# Side-chain replacements in a minibinder against ribosomal protein L17

The target is the bacterial 50S ribosomal protein L17.

Target sequence: MRHRVRKNLHFKKKDVDHRNSMLRSLMTSLFTHKSLMTTEKRAEAVTPFVDTLINVANAVTNEQDKMNAIRRAGEYLFTKESSIALFEQVAPKYKGQSSGFTRITPIKYRTGDNAKLVKLELF

Starting binder sequence: HRKLSEREYRAQKPRLKRMVRAVLAEMPGRRFTKEAIRRVMASGLMTAAQLIQVLDEVFMEDFQ

Predicted complex (target, then binder):
């Protein structure tokens, strides 16, 4: 009967963890595969953090800090492969650039719930 | 420069989050540019690993 946000707002560590898991899964896939399809809202939500991680990876100045940062990122990304990819493949490509590392391209509206689907890619 | 100990870092994390949010608010599109990251890292208060944690928490707290 009552459907405002109250039920969802109380919410459970489980609901927060699912949202965080979804965003981290997007970042994991992006750093690993360089391109993915998702909803426009999710792509827009993750883009600032993607930009930030790339810039942090490029700010590391010594090997000890790099190894510690790779380990910390691996706690937030779901695979060691994606954390290594961020520091070894992705970040070096953008050393001369300060922002604009991603592109969002419209694809279609998903059937069923009509969510706007987009291609999020590192370019 | 001197890194904060883990105890000092945890005690100062709320202040570090405020600093990070303030820098983010100064940036076009609220993006953490290379220059913004350099400013934060130049303070010497956080390692890159600690900054990743702070940014993750800020992003998750402020994402709606």
């Amino acid at each position: 009967m009552r459907h405002r946000v109250r039920k969802n707002l109380h919410f459970k560590k489980k609901d927060v963890d699912h949202r965080n898991s979804m965003l981290r899964s997007l970042m994991t896939s992006l750093f690993t595969h360089k391109s993915l399809m998702t909803t426009e809202k999710r792509a827009e939500a993750v883009t600032p953090f993607v930009d930030t991680l790339i810039n942090v990876a490029n700010a590391v100045t010594n090997e000890q800090d790099k190894m510690n940062a790779i380990r910390r990122a691996g706690e937030y990304l779901f695979t060691k492969e994606s954390s290594i990819a961020l520091f070894e493949q992705v970040a070096p490509k953008y050393k001369g650039q300060s922002s604009g590392f991603t592109r969002i391209t419209p694809i279609k509206y998903r059937t069923g719930d009509n969510a706007k689907l987009v291609k999020l890619e590192l370019f | 420069h001197r890194k904060l100990s883990e105890r000092e870092y945890r005690a100062q994390k709320p202040r570090l989050k405020r600093m990070v949010r303030a820098v983010l608010a100064e940036m076009p599109g609220r993006r953490f540019t290379k220059e913004a990251i350099r400013r934060v890292m130049a303070s010497g208060l956080m390692t890159a690993a600690q900054l990743i944690q702070v940014l993750d928490e800020v992003f998750m707290e402020d994402f709606q």

All structures and binding outcomes described here are predicted by computation, and none is measured in a laboratory.

## Candidate 1: M60A

The M60A variant is predicted to bind the target about as well as the starting design. In the binder's third helix, M60 rests against target N20 and L23 and has a backbone hydrogen bond with target R19. Alanine only grazes target V16 and N20. The methionine contacts therefore seem dispensable in this setting, but removing them brings no advantage, and M60 stays.

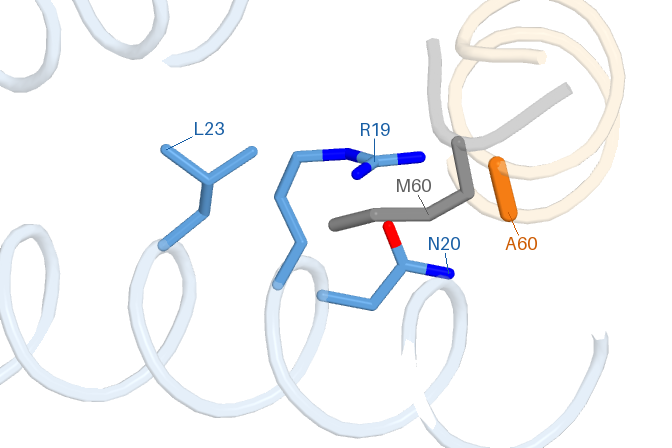
M60A beside target R19, N20 and L23, with the old side chain in gray, the new one in orange and target residues in blue. The close-ups each come from a single predicted structure, whose polar contacts are dashed; the text goes by what most predictions agree on, which may be fewer bonds.

## Candidate 2: F59D

For binding to the target, F59D is computed to be neutral. Binder F59, also in the third helix, lies against target L23, A45 and F49. Aspartate retains only F49, and neighboring binder M60 loses contact with target R19 and L23. Trading a hydrophobic ring for a charge is often costly, and the contacts do not explain why it is tolerated here. The starting design remains the best so far.

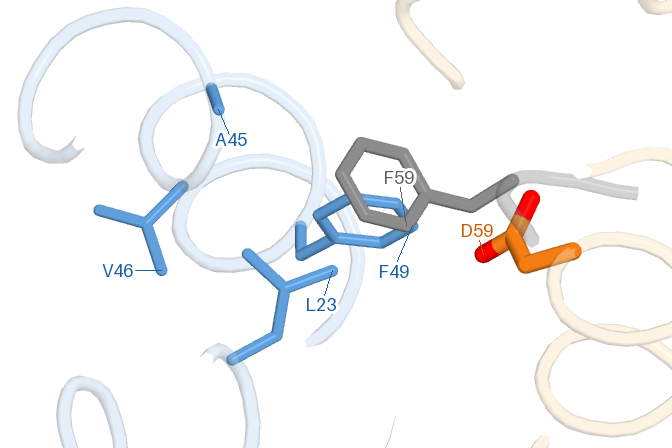
F59D with target L23, A45, V46 and F49.

## Candidate 3: L51Q+F63K

L51Q+F63K leaves the binder's predicted hold on the target looser than that of the starting design. Binder L51, in the third helix, touches target V56, while F63, in the tail beyond it, meets target A45 and forms a backbone hydrogen bond with target R19.

The variant cannot be placed reliably on the target, so its new contacts are unknown. Losing hydrophobic surface is a plausible cause, though neither replacement can be singled out. Both are dropped.

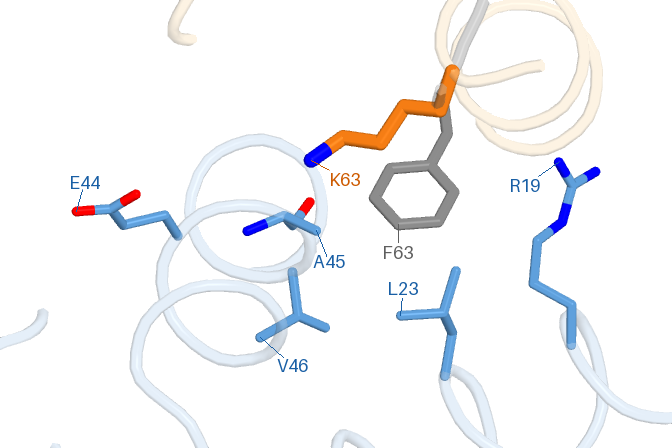
F63K, with the variant superimposed on the earlier design's pose, near target R19, L23, E44, A45 and V46.

## Candidate 4: D56F

Due to D56F, the modelled interaction is greatly reinforced. Binder D56, in the third helix, forms a salt bridge with target R24 while lying against target F49 and Y76. Phenylalanine gives up the salt bridge, keeps those aromatic neighbors and also reaches target M27, L53, A73 and L77.

These surroundings are largely nonpolar. A carboxylate is costly to strip of water, whereas a phenyl ring benefits from burial, which probably outweighs the lost charge pair. D56F is carried forward.

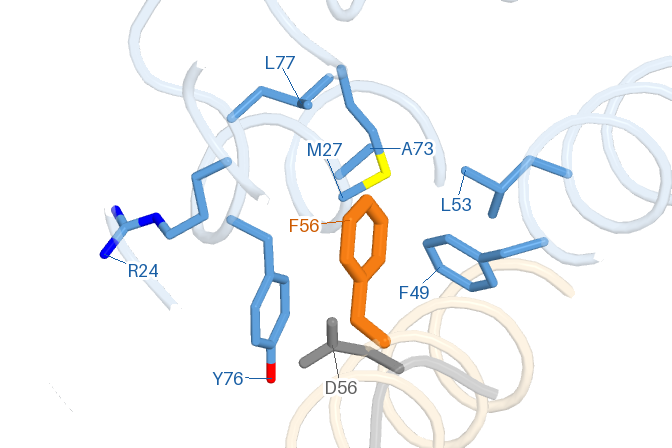
D56F among target R24, M27, F49, L53, A73, Y76 and L77.

## Candidate 5: F32L

Following F32L, the target is expected to be bound better than by the best design so far. Position 32 sits in the loop before the binder's second helix. Phenylalanine and leucine both touch target T52 and make backbone hydrogen bonds with target T52 and N55.

The differences appear nearby: binder K34 now meets target N58, and binder I37 and R38 reach target A59. The smaller leucine may let the second helix settle closer while preserving the loop's attachment. F32L is kept.

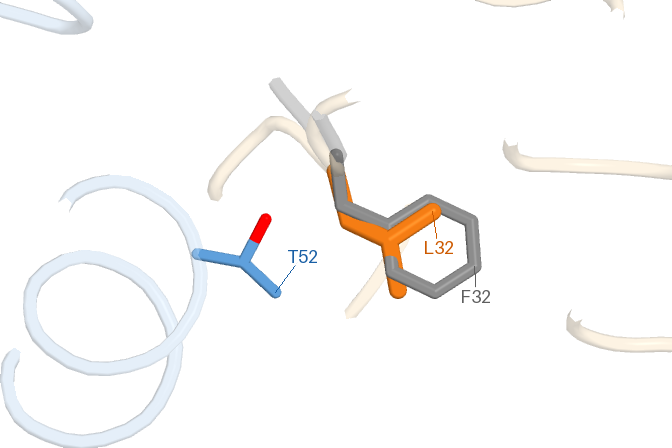
F32L next to target T52.

## Candidate 6: L32S+A49E

The L32S+A49E variant is predicted to bind worse than the best design so far. Serine holds none of leucine's contacts steadily, and adjacent binder R31 loses both target P48 and its salt bridge with target D51.

In the third helix, E49 keeps alanine's contacts with target N68 and R72, adding a salt bridge to R72 and a backbone hydrogen bond with target D65. These additions apparently fail to offset the loosened loop, although the pair alone cannot separate the effects. Neither replacement is kept.

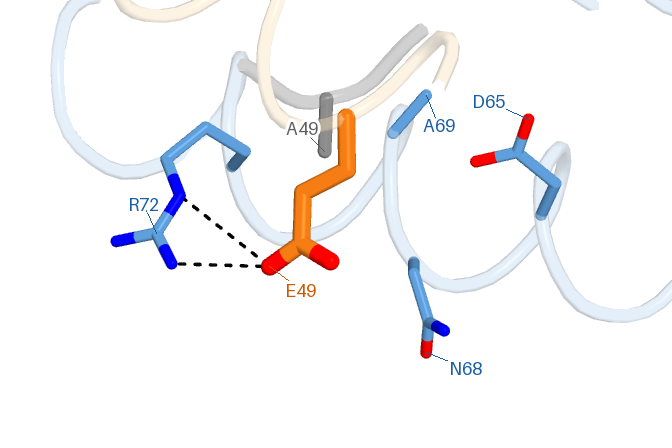
A49E with target D65, N68, A69 and R72.

## Candidate 7: L32S

On its own, L32S is detrimental to predicted binding. The backbone hydrogen bonds with target T52 and N55 disappear again, as does the salt bridge from binder R31 to target D51. Serine is thus enough to disturb the loop. A likely lesson is that backbone bonds can depend on a side chain, here a sizable hydrophobic one, to hold them in position. L32 stays.

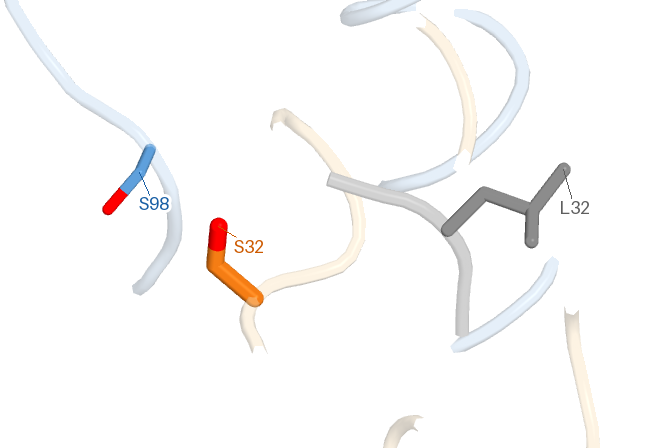
L32S near target S98, with the earlier binder superimposed on the new pose.

## Candidate 8: E61D

E61D leaves the computed hold on the target about as it was. Binder E61, late in the third helix, only brushes target R19, and the shorter aspartate has no lasting contact. Binder F59 and M60 exchange some partners, with no evident net effect. Such tolerance is reasonable for a peripheral replacement that preserves charge. The best design so far is unchanged.

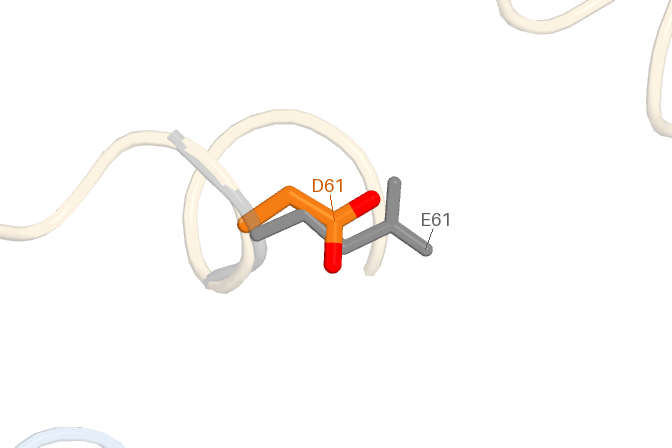
E61D, with no target residue near enough to be drawn.

## Candidate 9: T33Q+F59D

Due to T33Q+F59D, the predicted interaction is severely undermined. Binder loop residue T33 scarcely reaches target N55, whereas glutamine hydrogen-bonds with target T52 and N55. At binder position 59, aspartate keeps target F49 and bonds to target T52, but loses the ring's contacts with target L23 and V46. The binder shifts, and its R30 takes over from R31 as the partner of target D51.

New hydrogen bonds evidently need not improve a design. F59D is neutral in the starting design, but the background now differs, so the cause could be either replacement or their combination. Both are discarded.

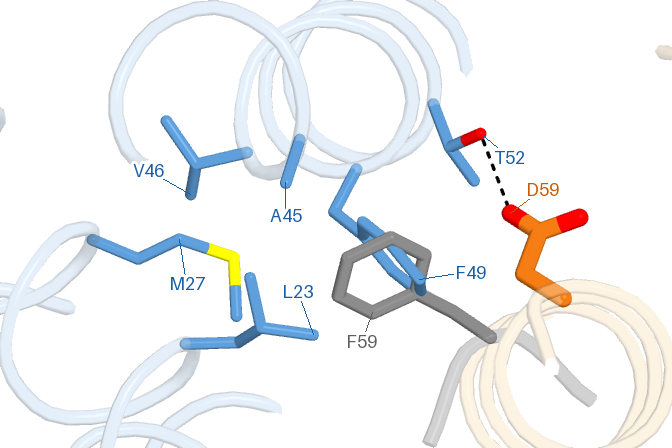
F59D with target L23, M27, A45, V46, F49 and T52.

## Candidate 10: A49H

Following A49H, the target is expected to be bound about as well as by the best design so far. Histidine retains alanine's contacts with target N68 and R72, touches target A69 and gains a backbone hydrogen bond with target D65. Meanwhile, binder I52 loses target A69 and F87. The gains and losses may simply cancel, and A49 stays.

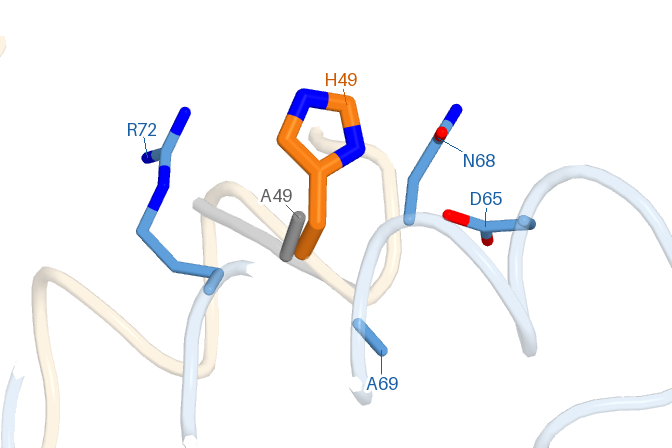
A49H beside target D65, N68, A69 and R72.

## Candidate 11: Q53E+E61D

The Q53E+E61D variant is predicted to bind better than the best design so far. Binder Q53, in the third helix, hydrogen-bonds with target R72 and Y76. Glutamate keeps the bond to Y76 and forms a salt bridge with R72, which also pairs with binder E6. The new charge sits close to target E75, but attraction to the arginine appears to prevail.

Binder D61 again has no stable contact. Since E61D alone is neutral in the same background, Q53E probably supplies the gain. Both are carried forward.

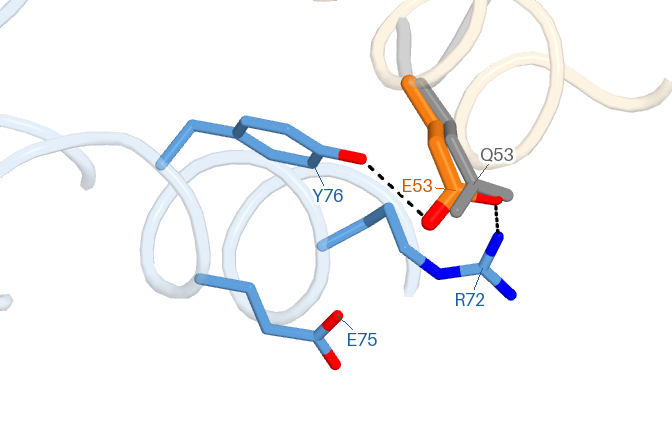
Q53E with target R72, E75 and Y76.

## Candidate 12: R31P+F63L

For binding to the target, R31P+F63L is computed to be detrimental. In the binder's loop, proline touches target D51, T52 and S99 but cannot reproduce arginine's salt bridge with D51. In the tail, F63 spans target R19, M22, L23 and A45, whereas leucine reaches only L23. The lost charge pair, proline's restricted backbone and the reduced hydrophobic coverage could each contribute. R31 and F63 are retained.

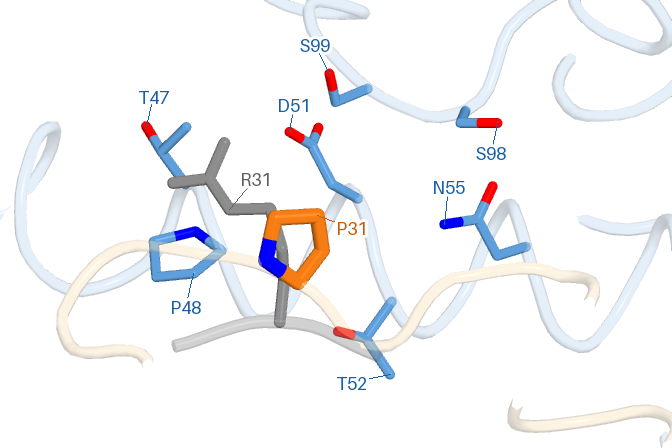
R31P near target P48, D51, T52, N55 and S99.

## Candidate 13: Y9F+R30A

Y9F+R30A tightens the predicted hold relative to the best design so far. Position 9, in the binder's first helix, only skims target R72 with either ring. Loop position 30 is similarly marginal to target P48 before and after.

Elsewhere some contacts lapse, including the hydrogen bond between binder E53 and target Y76. The contacts do not explain this improvement, and neither replacement can be credited separately. Both are kept.

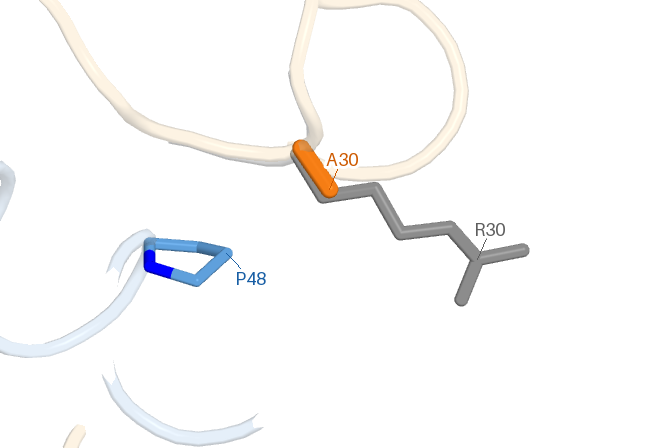
R30A beside target P48.

## Candidate 14: L32V+I52V

Due to L32V+I52V, the modelled interaction is strongly undermined. Binder V32 loses leucine's steady contacts with target T52 and N55, and neighboring R31 no longer lies against target P48 and D51. In the third helix, binder I52 fits among target V56, A69, A73 and F87, while valine reaches only A73.

Each replacement removes just one carbon and stays hydrophobic, which suggests that reach and shape matter as well as polarity. Their separate costs are unknown, and neither is adopted.

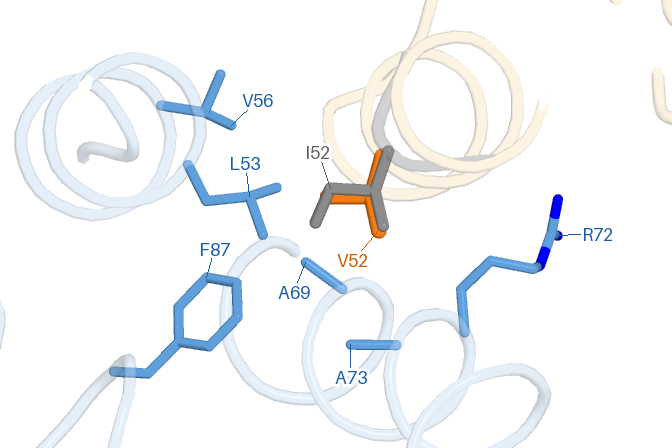
I52V among target L53, V56, A69, R72, A73 and F87.

## Candidate 15: L32N+A49E

Following L32N+A49E, the target is expected to be bound far worse than by the best design so far. Asparagine is close to leucine in size but polar, and it fails to maintain the contacts with target T52 and N55. Binder E49 gains salt bridges with target R71 and R72, while binder E6 loses its own with R72.

The resemblance to L32S points toward the loop as a cause, though A49E is not tested alone and may contribute. Both are dropped.

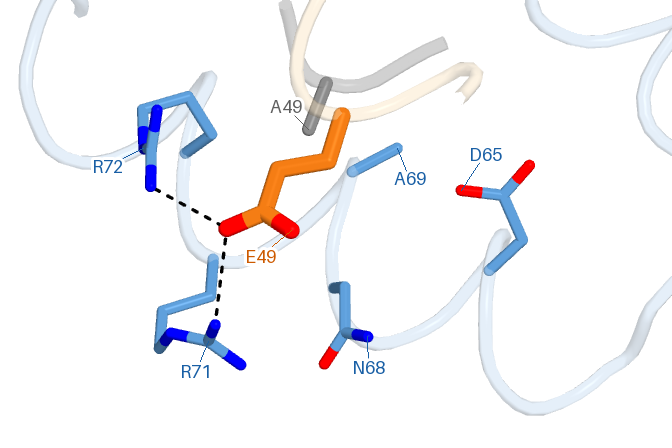
A49E with target D65, N68, A69, R71 and R72.

## Candidate 16: E57I

The E57I variant is predicted to bind about as well as the best design so far. Binder E57, in the third helix, hydrogen-bonds with target Y76, which isoleucine merely grazes. Binder F63 gains contact with target R19. The hydrogen bond may be worth little, or the new contact may compensate for it. E57 stays.

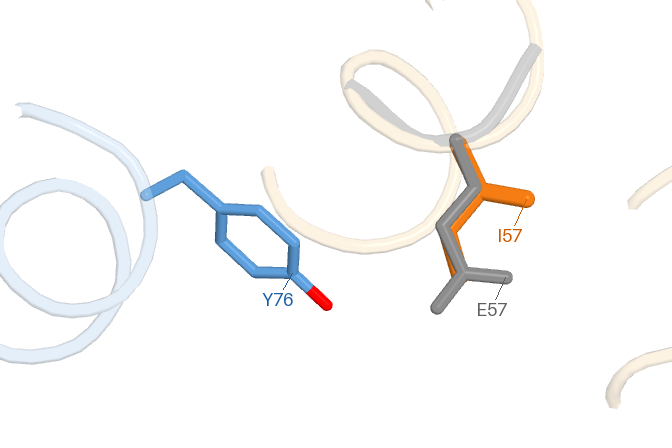
E57I next to target Y76.

## The resulting design

The best design overall is candidate 13, which carries Y9F+R30A+F32L+Q53E+D56F+E61D. It is predicted to bind far better than the starting design, and its interface is modelled with confidence.

Final binder sequence: HRKLSEREFRAQKPRLKRMVRAVLAEMPGARLTKEAIRRVMASGLMTAAQLIEVLFEVFMDDFQ

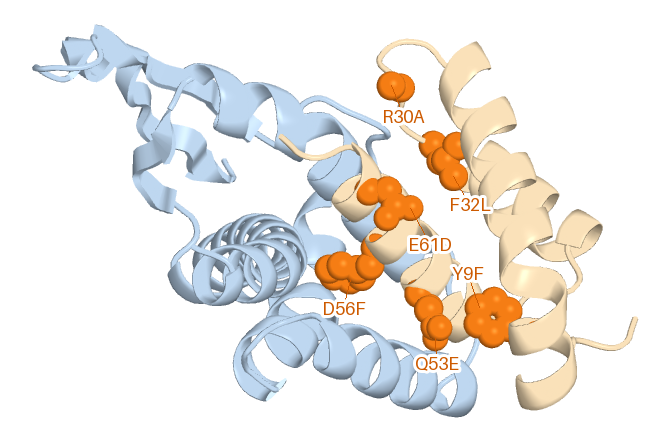
The whole final complex, with the target in pale blue, the binder in pale orange and side chains that differ from the start as orange spheres.

## What this target wants from a binder

The predictions favor a hydrophobic face on the binder's third helix. The clearest preference is for phenylalanine over aspartate at position 56, facing target F49, L53, A73, Y76 and L77. Binder I52 extends this face toward target V56 and F87. Binder F59, M60 and F63 cover the region around target L23 and F49, although 59 and 60 each tolerate a replacement in the starting design.

In the binder's loop, the predictions favor leucine at 32 against target T52, beside an R31 that pairs with target D51. Phenylalanine serves less well at 32, and every candidate with serine, valine or asparagine there loses that position's contacts. Glutamate is favored at binder position 53, opposite target R72. Alanine suffices at binder position 49, and positions 57 and 61 tolerate the replacements tried. Binder F9 and A30 are favored as a pair, for reasons the contacts leave open.

The predictions also caution against shrinking binder I52 or F63, or making L51 and F63 polar, although this evidence comes from paired replacements. Extra hydrogen bonds and salt bridges do not rescue any candidate that dislodges the binder's loop, so the favored designs add polar contacts while keeping that loop and the hydrophobic face in place.